# A nanobody against a DUF493 domain-containing protein

The target is a DUF493 domain-containing protein from a Calditrichota bacterium.

Target sequence: MNKKIEDAKIEYPCTWDYKVIGSNYKNVENAIKSILSEKKYTSKKSNMSSKGTYVSVSVSLVVENEDIRNKIFNDLKQHENIKMVL

Starting nanobody, numbered sequentially along the chain: EVQLVESGGGLVQPGGSLRLSCAASGSTSGVEMQAWYRQAPGKGRELVAGIFRDGGTLYADSVKGRFTISRDNAKNTLYLQMNSLRPEDTAVYYCAFIYQLDDYFQAIFYWGQGTLVTVSS

This is the structural model for those sequences.
């Protein structure tokens, strides 16, 4: 069963969360900073367990519309230091 | 394309253990991450643990040291070993196989139906 996040109507502007996964906190944080640049956002590191090899950073910001939300997703996804965006 | 069926949920006392299984059928070609999510009553789904195509893993802080994700490629099955269970682990647990496609602006999730875990005395 395949499900898109956007089956329900989303009202903008809204606070949107991205989970950004990579191998290294510093590189992931630098990528987020470069892509979000002057935008106001919050971010929070998450810890790995003793067996984890990837790290994640949760990023939250207000997005004005779907185009901006999608552009941020795509810019994060394409960055060389980012493994996956959820 | 892929169909996922979870099992192994149930009622367990605090401090107990459970092992969840997720049997996959159909094509898993292109899956980037296999994961367990959970949804407690009145809350959204949260990522609990993931294992990537290359074998790398990721865990939520809330389960670190207590839960272990693993898979058996021969059986096409994903596992979650849950130890030292707490009442706050009570949730429906979902298996997810996740794709990240070049032309999409969001990750693509295939979900199972979920298996209920209740941690209560």
């Amino acid at each position: 069963m395949n499900k898109k996040i956007e089956d329900a109507k989303i009202e903008y502007p809204c606070t949107w969360d991205y989970k950004v996964i990579g191998s290294n906190y510093k590189n992931v944080e630098n990528a987020i900073k470069s892509i979000l640049s002057e935008k106001k956002y919050t971010s929070k590191k998450s810890n790995m367990s003793s067996k984890g090899t990837y790290v994640s950073v949760s990023v939250s910001l207000v997005v004005e519309n779907e185009d901006i939300r999608n552009k941020i997703f795509n810019d994060l996804k394409q960055h060389e230091n980012i493994k996956m965006v959820l | 394309e892929v169909q996922l069926v979870e099992s192994g949920g149930g009622l367990v006392q605090p401090g107990g253990s459970l092992r969840l299984s997720c049997a996959a059928s159909g094509s898993t070609s292109g899956v980037e991450m296999q994961a367990w999510y959970r949804q407690a009553p009145g809350k959204g789904r949260e990522l609990v643990a993931g294992i990537f195509r290359d074998g790398g893993t990721l865990y939520a802080d809330s389960v670190k040291g207590r839960f272990t994700i693993s898979r058996d490629n021969a059986k096409n099955t994903l596992y979650l070993q849950m130890n030292s269970l707490r009442p706050e682990d009570t949730a429906v647990y979902y298996c997810a196989f996740i794709y990240q496609l070049d032309d999409y602006f969001q990750a693509i999730f295939y979900w199972g139906q979920g298996t209920l875990v209740t941690v209560s005395s």

All structures and binding effects here are predicted from computer models, not measured.

## The CDR3 aromatics and CDR2

The first design makes F109->Y in the binder's CDR3, where the phenylalanine only grazes target K3 and L86. This binder is predicted to bind about as tightly as the running best, the starting sequence. Tyrosine brushes the same residues and target K4, so its hydroxyl seems to find no useful partner. The mutation is not kept.

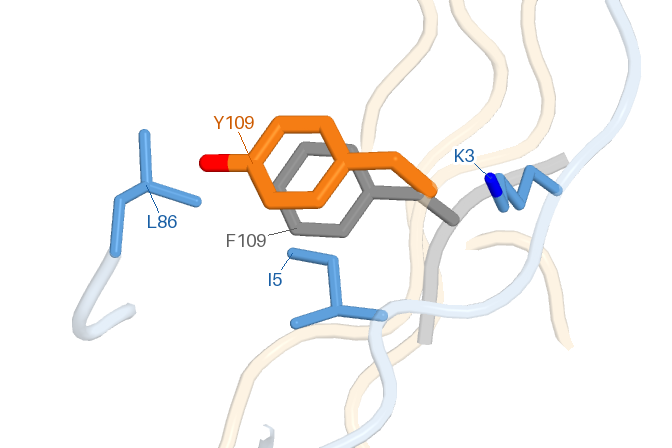
F109->Y beside target K3, I5 and L86, with the old side chain gray, the new one orange and target residues blue. Each close-up shows one of several predicted models, with close polar atoms joined by dashes; the text follows the consensus of the predictions, so the two can differ.

Binder F105, also in CDR3, rests on the target's helical N70 and N74. The F105->Y variant is predicted to be roughly affinity-neutral and is set aside. Tyrosine keeps both contacts, suggesting that either ring suits these amide side chains.

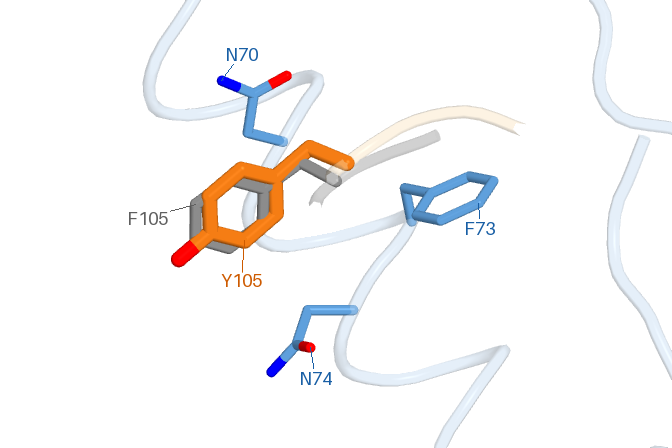
F105->Y with target N70, F73 and N74.

In CDR2, binder G56 lightly touches target T53 and Y54. If the binder takes on G56->L, its engagement will likely be preserved. Leucine packs against target G52 and Y54, so there is room for it, but the added contact earns no clear gain and glycine stays.

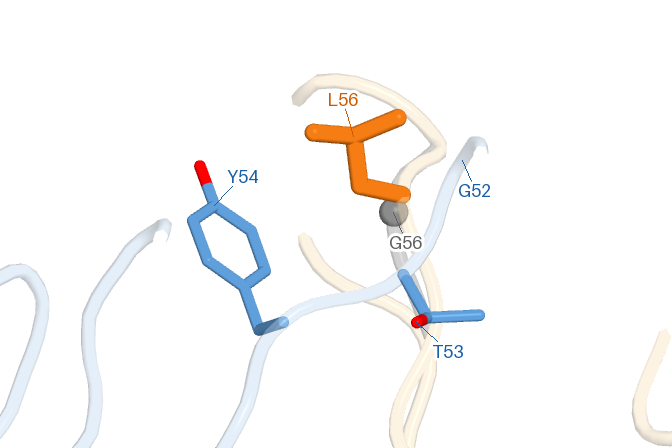
G56->L with target G52, T53 and Y54.

The next design combines T57->F, I98->L and Y104->R. Binder T57 hydrogen-bonds to target K51, T53 and Y54; in CDR3, I98 packs on target M84 and L86, and the Y104 backbone bonds to target K77. Predicted binding is weaker, and the set is dropped. F57 retains only the backbone bond to Y54, L98 loses L86, and R104 brings positive charge near target K4. The salt bridge from binder E32 to target K83 also disappears. Any of these changes could contribute.

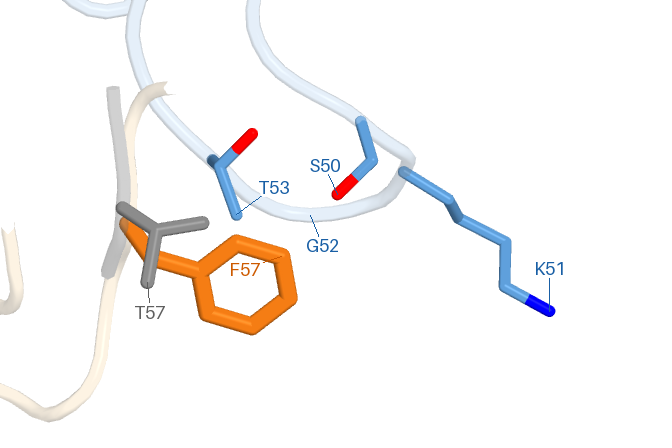
T57->F with target S50, K51, G52 and T53.

Another design joins D54->E, G56->L and Q100->A. Binder D54 packs on and hydrogen-bonds to target Y54 and forms a salt bridge with target K83, while G56 makes only glancing contact. Q100, in CDR3, packs on target K77 and M84 and bonds to the backbone of K83 and V85. The combination is predicted to reduce affinity and is discarded. E54 keeps the aspartate's contacts and L56 packs as it did alone, but A100 has no steady partner. Shortening residue 100 is a plausible cause, though it is not isolated.

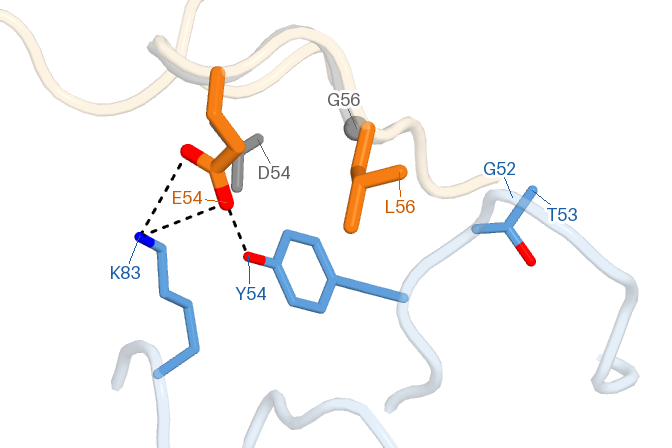
D54->E and G56->L with target G52, T53, Y54 and K83.

## CDR3 from base to tip

With F109->P, replacing the ring that grazes target K3 and L86, engagement will likely be severely impaired. No reliable bound arrangement emerges, and the mutation is rejected. Since tyrosine is tolerated, the position may need a bulky ring or a backbone shape that proline prevents.

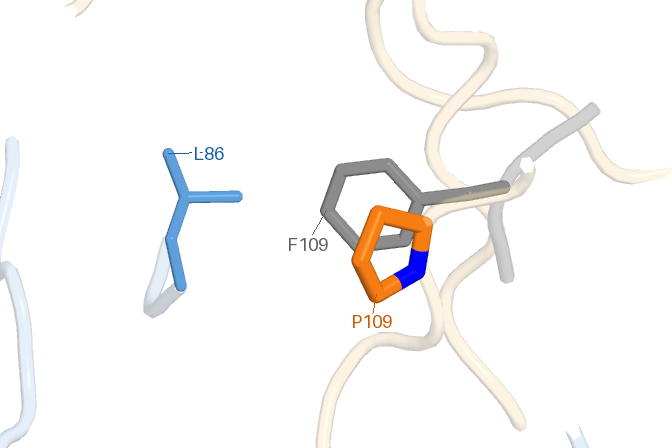
F109->P with target L86.

Binder I98 lies against the target's strand residues M84 and L86. Following I98->S, the binder is predicted to bind far less tightly, so isoleucine stays. The complex cannot be modelled with confidence. A small polar side chain probably leaves this hydrophobic patch poorly covered.

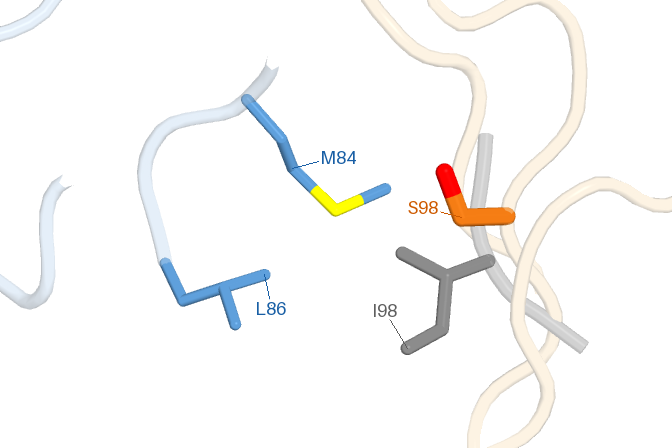
I98->S with target M84 and L86.

Binder D102 hydrogen-bonds to target K77 through its backbone. The D102->P variant is predicted to enhance affinity and becomes the running best. Proline keeps that bond, binder I108 gains packing on target I5, and framework D61 gains a backbone bond to target N47, although binder M33 loses contact with target L86. Proline restricts backbone rotation and may hold CDR3 in a shape suited to the target.

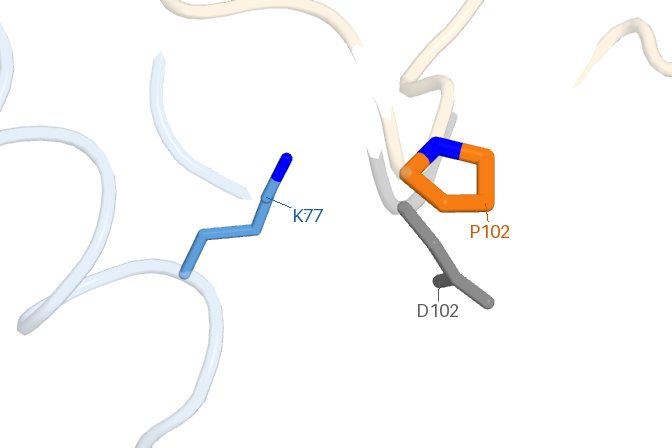
D102->P with target K77.

On this new background, I98->V trims the side chain touching target M84 and L86. Engagement will likely be preserved, and the running best is unchanged. Valine reaches only M84, while binder M33 regains L86. Set beside serine, this suggests that hydrophobic character matters more here than the extra carbon.

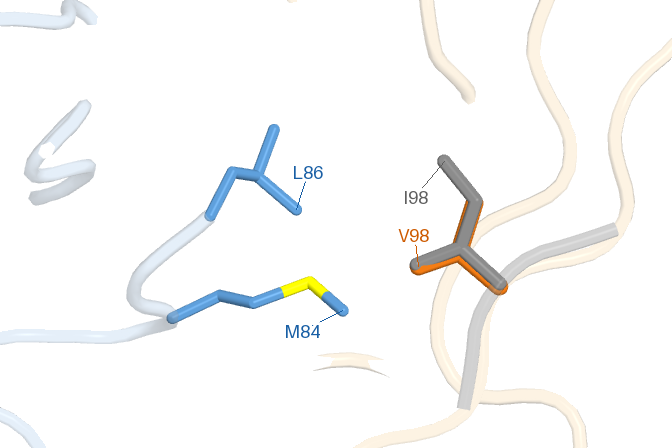
I98->V with target M84 and L86.

F105->Y returns, with the phenylalanine now packing on target N2 as well as N70 and N74. The binder is expected to bind about as tightly as the running best. Tyrosine reproduces all three contacts, so the rings again appear interchangeable, and phenylalanine remains.

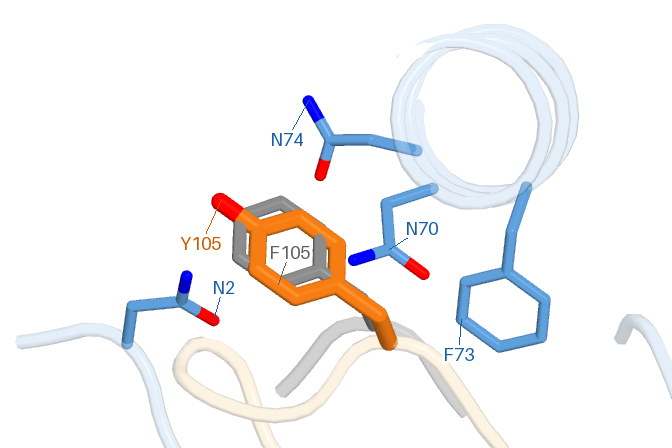
F105->Y with target N2, N70, F73 and N74.

Binder Y104 now packs on target K3 while its backbone bonds to target K77. The Y104->I variant is computed to be roughly affinity-neutral and is not adopted. Isoleucine only skims target I5, F73 and K77. The bond from binder Q100 to target K83 and the packing of binder I108 on target I5 also vanish, so these contacts seem individually modest.

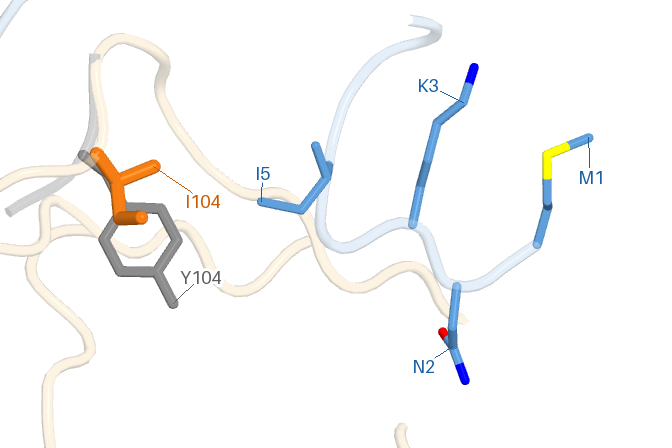
Y104->I with target M1, N2, K3 and I5.

If the same tyrosine undergoes Y104->L, engagement will likely be preserved. Leucine keeps the backbone bond to target K77 but gives up K3, and binder I108 again leaves target I5. The ring appears dispensable, though replacing it brings no advantage and it stays.

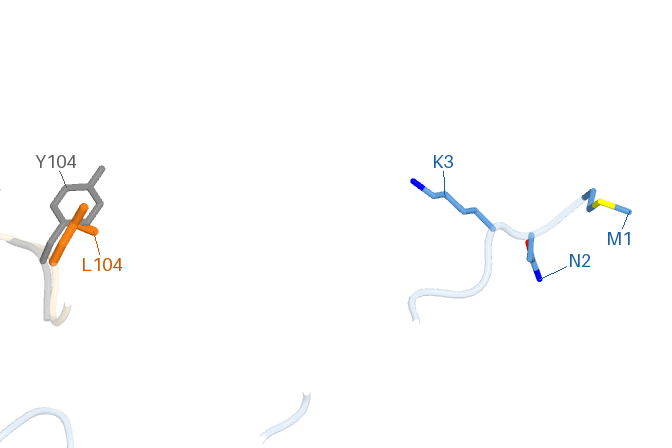
Y104->L with target M1, N2 and K3.

F105->R changes the ring lying on target N2, N70 and N74. Predicted binding is far weaker, and the design is dropped. Arginine holds only N70, and binder Q100 and I108 lose their contacts with target K83 and I5. Because Y104->I tolerates those same two losses, the likelier cause is local: a flexible, charged chain substitutes poorly for a flat ring.

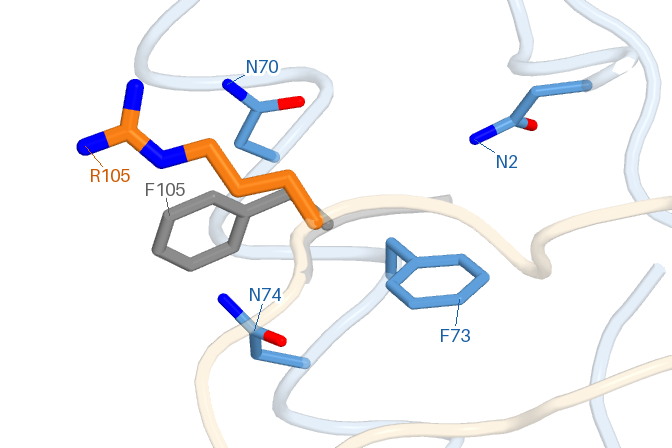
F105->R with target N2, N70, F73 and N74.

The next design combines Q100->N, Q106->L and A107->P. Binder Q100 contacts target K77 and K83 through V85, Q106 brushes target K4, I5, E6 and F73, and A107 packs on target L86. The variant is predicted to reduce affinity and is not kept. P107 adds packing on F73, but L106 makes only faint contacts, N100 retains just K77, and binder P102 loses its bond to K77. The loop may sit less well, though no single mutation can be blamed.

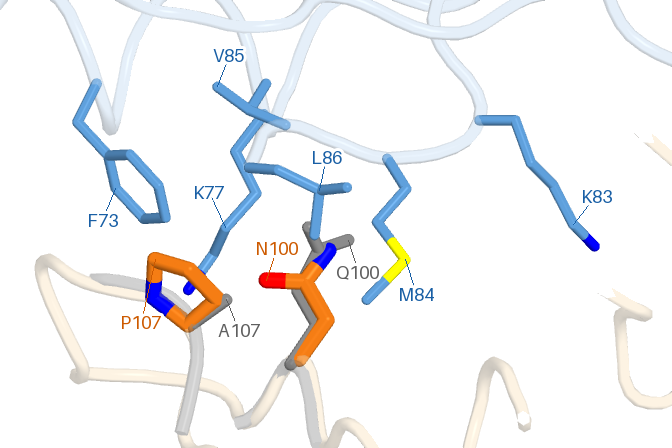
Q100->N and A107->P with target F73, K77, K83, M84, V85 and L86.

D103->R, Y104->W and F105->G alter consecutive binder residues: D103 grazes target N2, Y104 contacts K3 and K77, and F105 covers N2, N70 and N74. Engagement will likely be greatly impaired, and the set is rejected. R103 and W104 find no stable partners, and G105 scarcely reaches the helix. The binder shifts, breaking its T57 backbone bonds and E32 salt bridge. Losing the ring at 105 may contribute, but the effects cannot be separated.

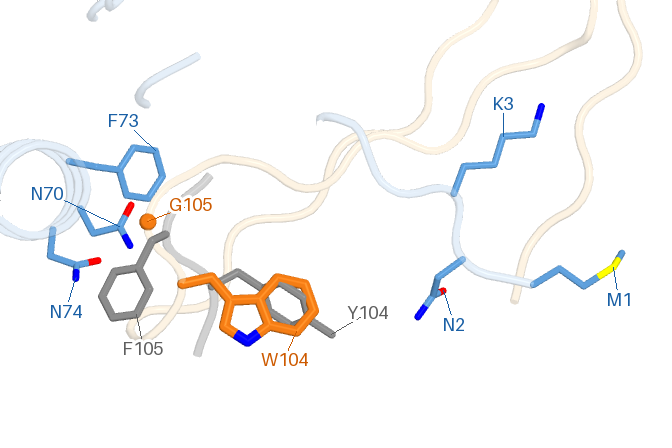
Y104->W and F105->G with target M1, N2, K3, N70, F73 and N74.

## Contacts across CDR1, CDR2 and CDR3

E32->N, Q100->N and F105->Y come together next. In CDR1, binder E32 forms a salt bridge with target K83 and packs on M84. Q100 contacts target K77 and K83 through V85, and F105 rests on N2, N70 and N74. This binder is predicted to bind more tightly and becomes the running best.

N32 keeps M84 without the salt bridge, N100 keeps K77, M84 and the V85 backbone bond, and Y105 keeps N70 and N74. Binder M33 regains target L86, and binder Y59 bonds to target N47 as D61 loses its own bond there. The contacts do not clearly explain the gain. F105->Y alone is predicted to be neutral, so the credit may lie with the other mutations or the combination.

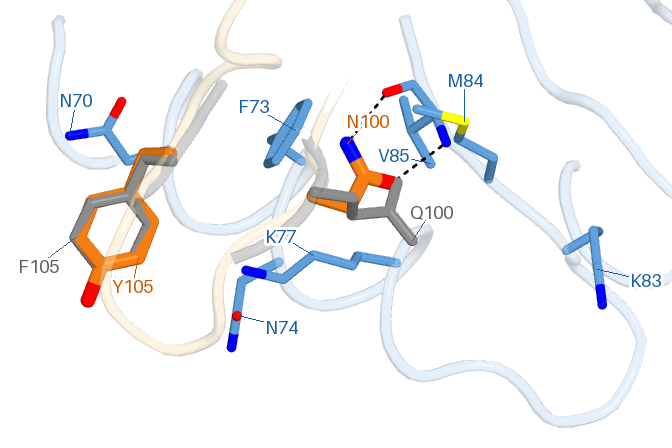
Q100->N and F105->Y with target N70, F73, N74, K77, K83, M84 and V85.

N100->Q, Y105->P and A107->P then replace binder residues touching, respectively, target K77, M84 and V85; N70 and N74; and L86. The variant is predicted to reduce affinity and is discarded. Q100 matches the asparagine's contacts and P107 adds target F73, but P105 loses N74, and binder Y59 loses target N47 and G52. The missing ring or the two added prolines could be responsible.

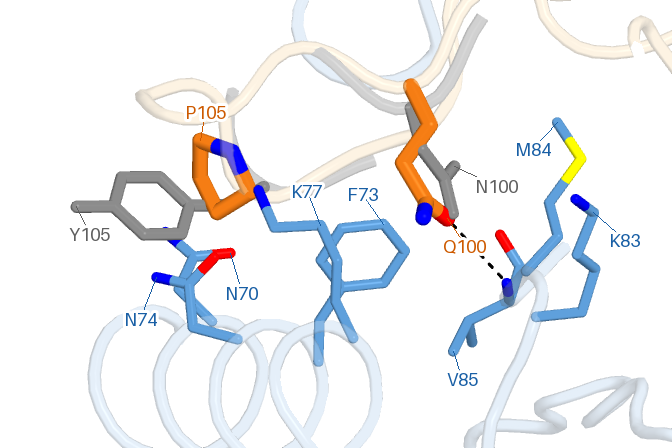
N100->Q and Y105->P with target N70, F73, N74, K77, K83, M84 and V85.

Binder Q106 lightly touches target I5, D7, R69 and F73. With Q106->G, engagement will likely be impaired, so glutamine stays. Glycine grazes only F73, while binder Y59 loses target G52 and framework T68 loses its hydrogen bond to target K51. Such faint local contacts explain little; glycine may instead loosen the loop.

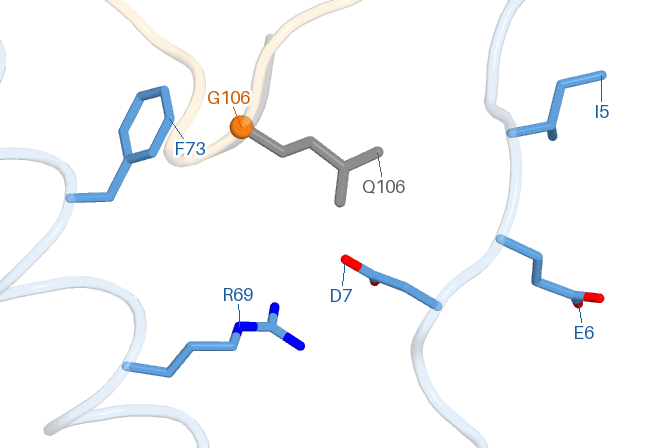
Q106->G with target I5, E6, D7, R69 and F73.

In CDR2, binder Y59 packs on target S49, K51 and G52 and bonds through its backbone to N47. Following Y59->T, the binder is expected to bind about as tightly as the running best, which is retained. Threonine merely brushes target N47, M48 and S49, and binder T68 loses its bond to K51. These loop contacts apparently contribute little.

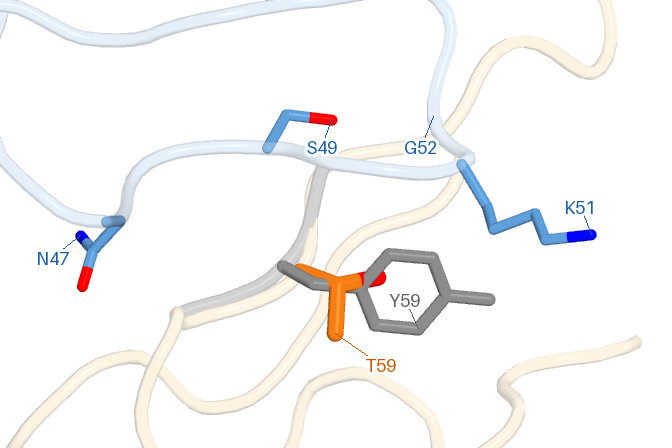
Y59->T with target N47, S49, K51 and G52.

## The interface as a whole

The best design carries E32->N, Q100->N, D102->P and F105->Y. Its interface is modelled with confidence, and it is predicted to bind far better than the starting nanobody.

Its sequence: EVQLVESGGGLVQPGGSLRLSCAASGSTSGVNMQAWYRQAPGKGRELVAGIFRDGGTLYADSVKGRFTISRDNAKNTLYLQMNSLRPEDTAVYYCAFIYNLPDYYQAIFYWGQGTLVTVSS

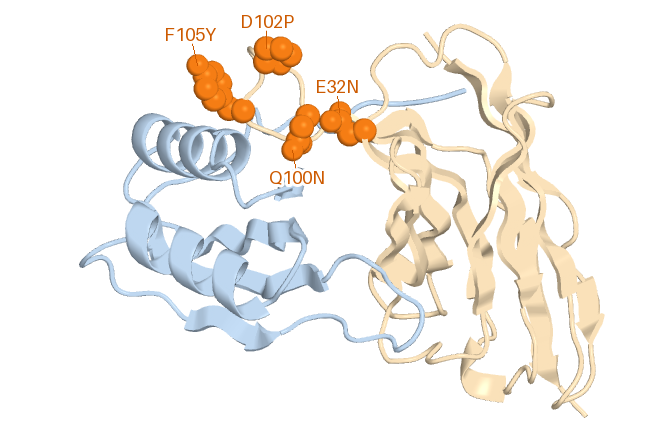
The final complex, with the target pale blue, the binder pale orange and side chains that differ from the start as orange spheres.

The predictions favor hydrophobic cover for target M84 and L86, with isoleucine or valine at binder 98 supported by M33 and A107. They favor phenylalanine or tyrosine at 105 against target N70 and N74, proline at 102, and an amide at 100 that reaches the target's V85 backbone. In the best model's CDR2, F52 packs on target I21 and Y54, D54 pairs with target K83, and T57 bonds to the target backbone at T53 and Y54, though none of these is tested alone.

Binder positions 56, 59 and 104 tolerate the single substitutions tried, and the salt bridge from 32 appears dispensable. The predictions disfavor serine at 98, arginine at 105, glycine at 106 and proline at 109. Proline at 107 appears only in combinations with weaker predicted binding, so its own effect remains uncertain.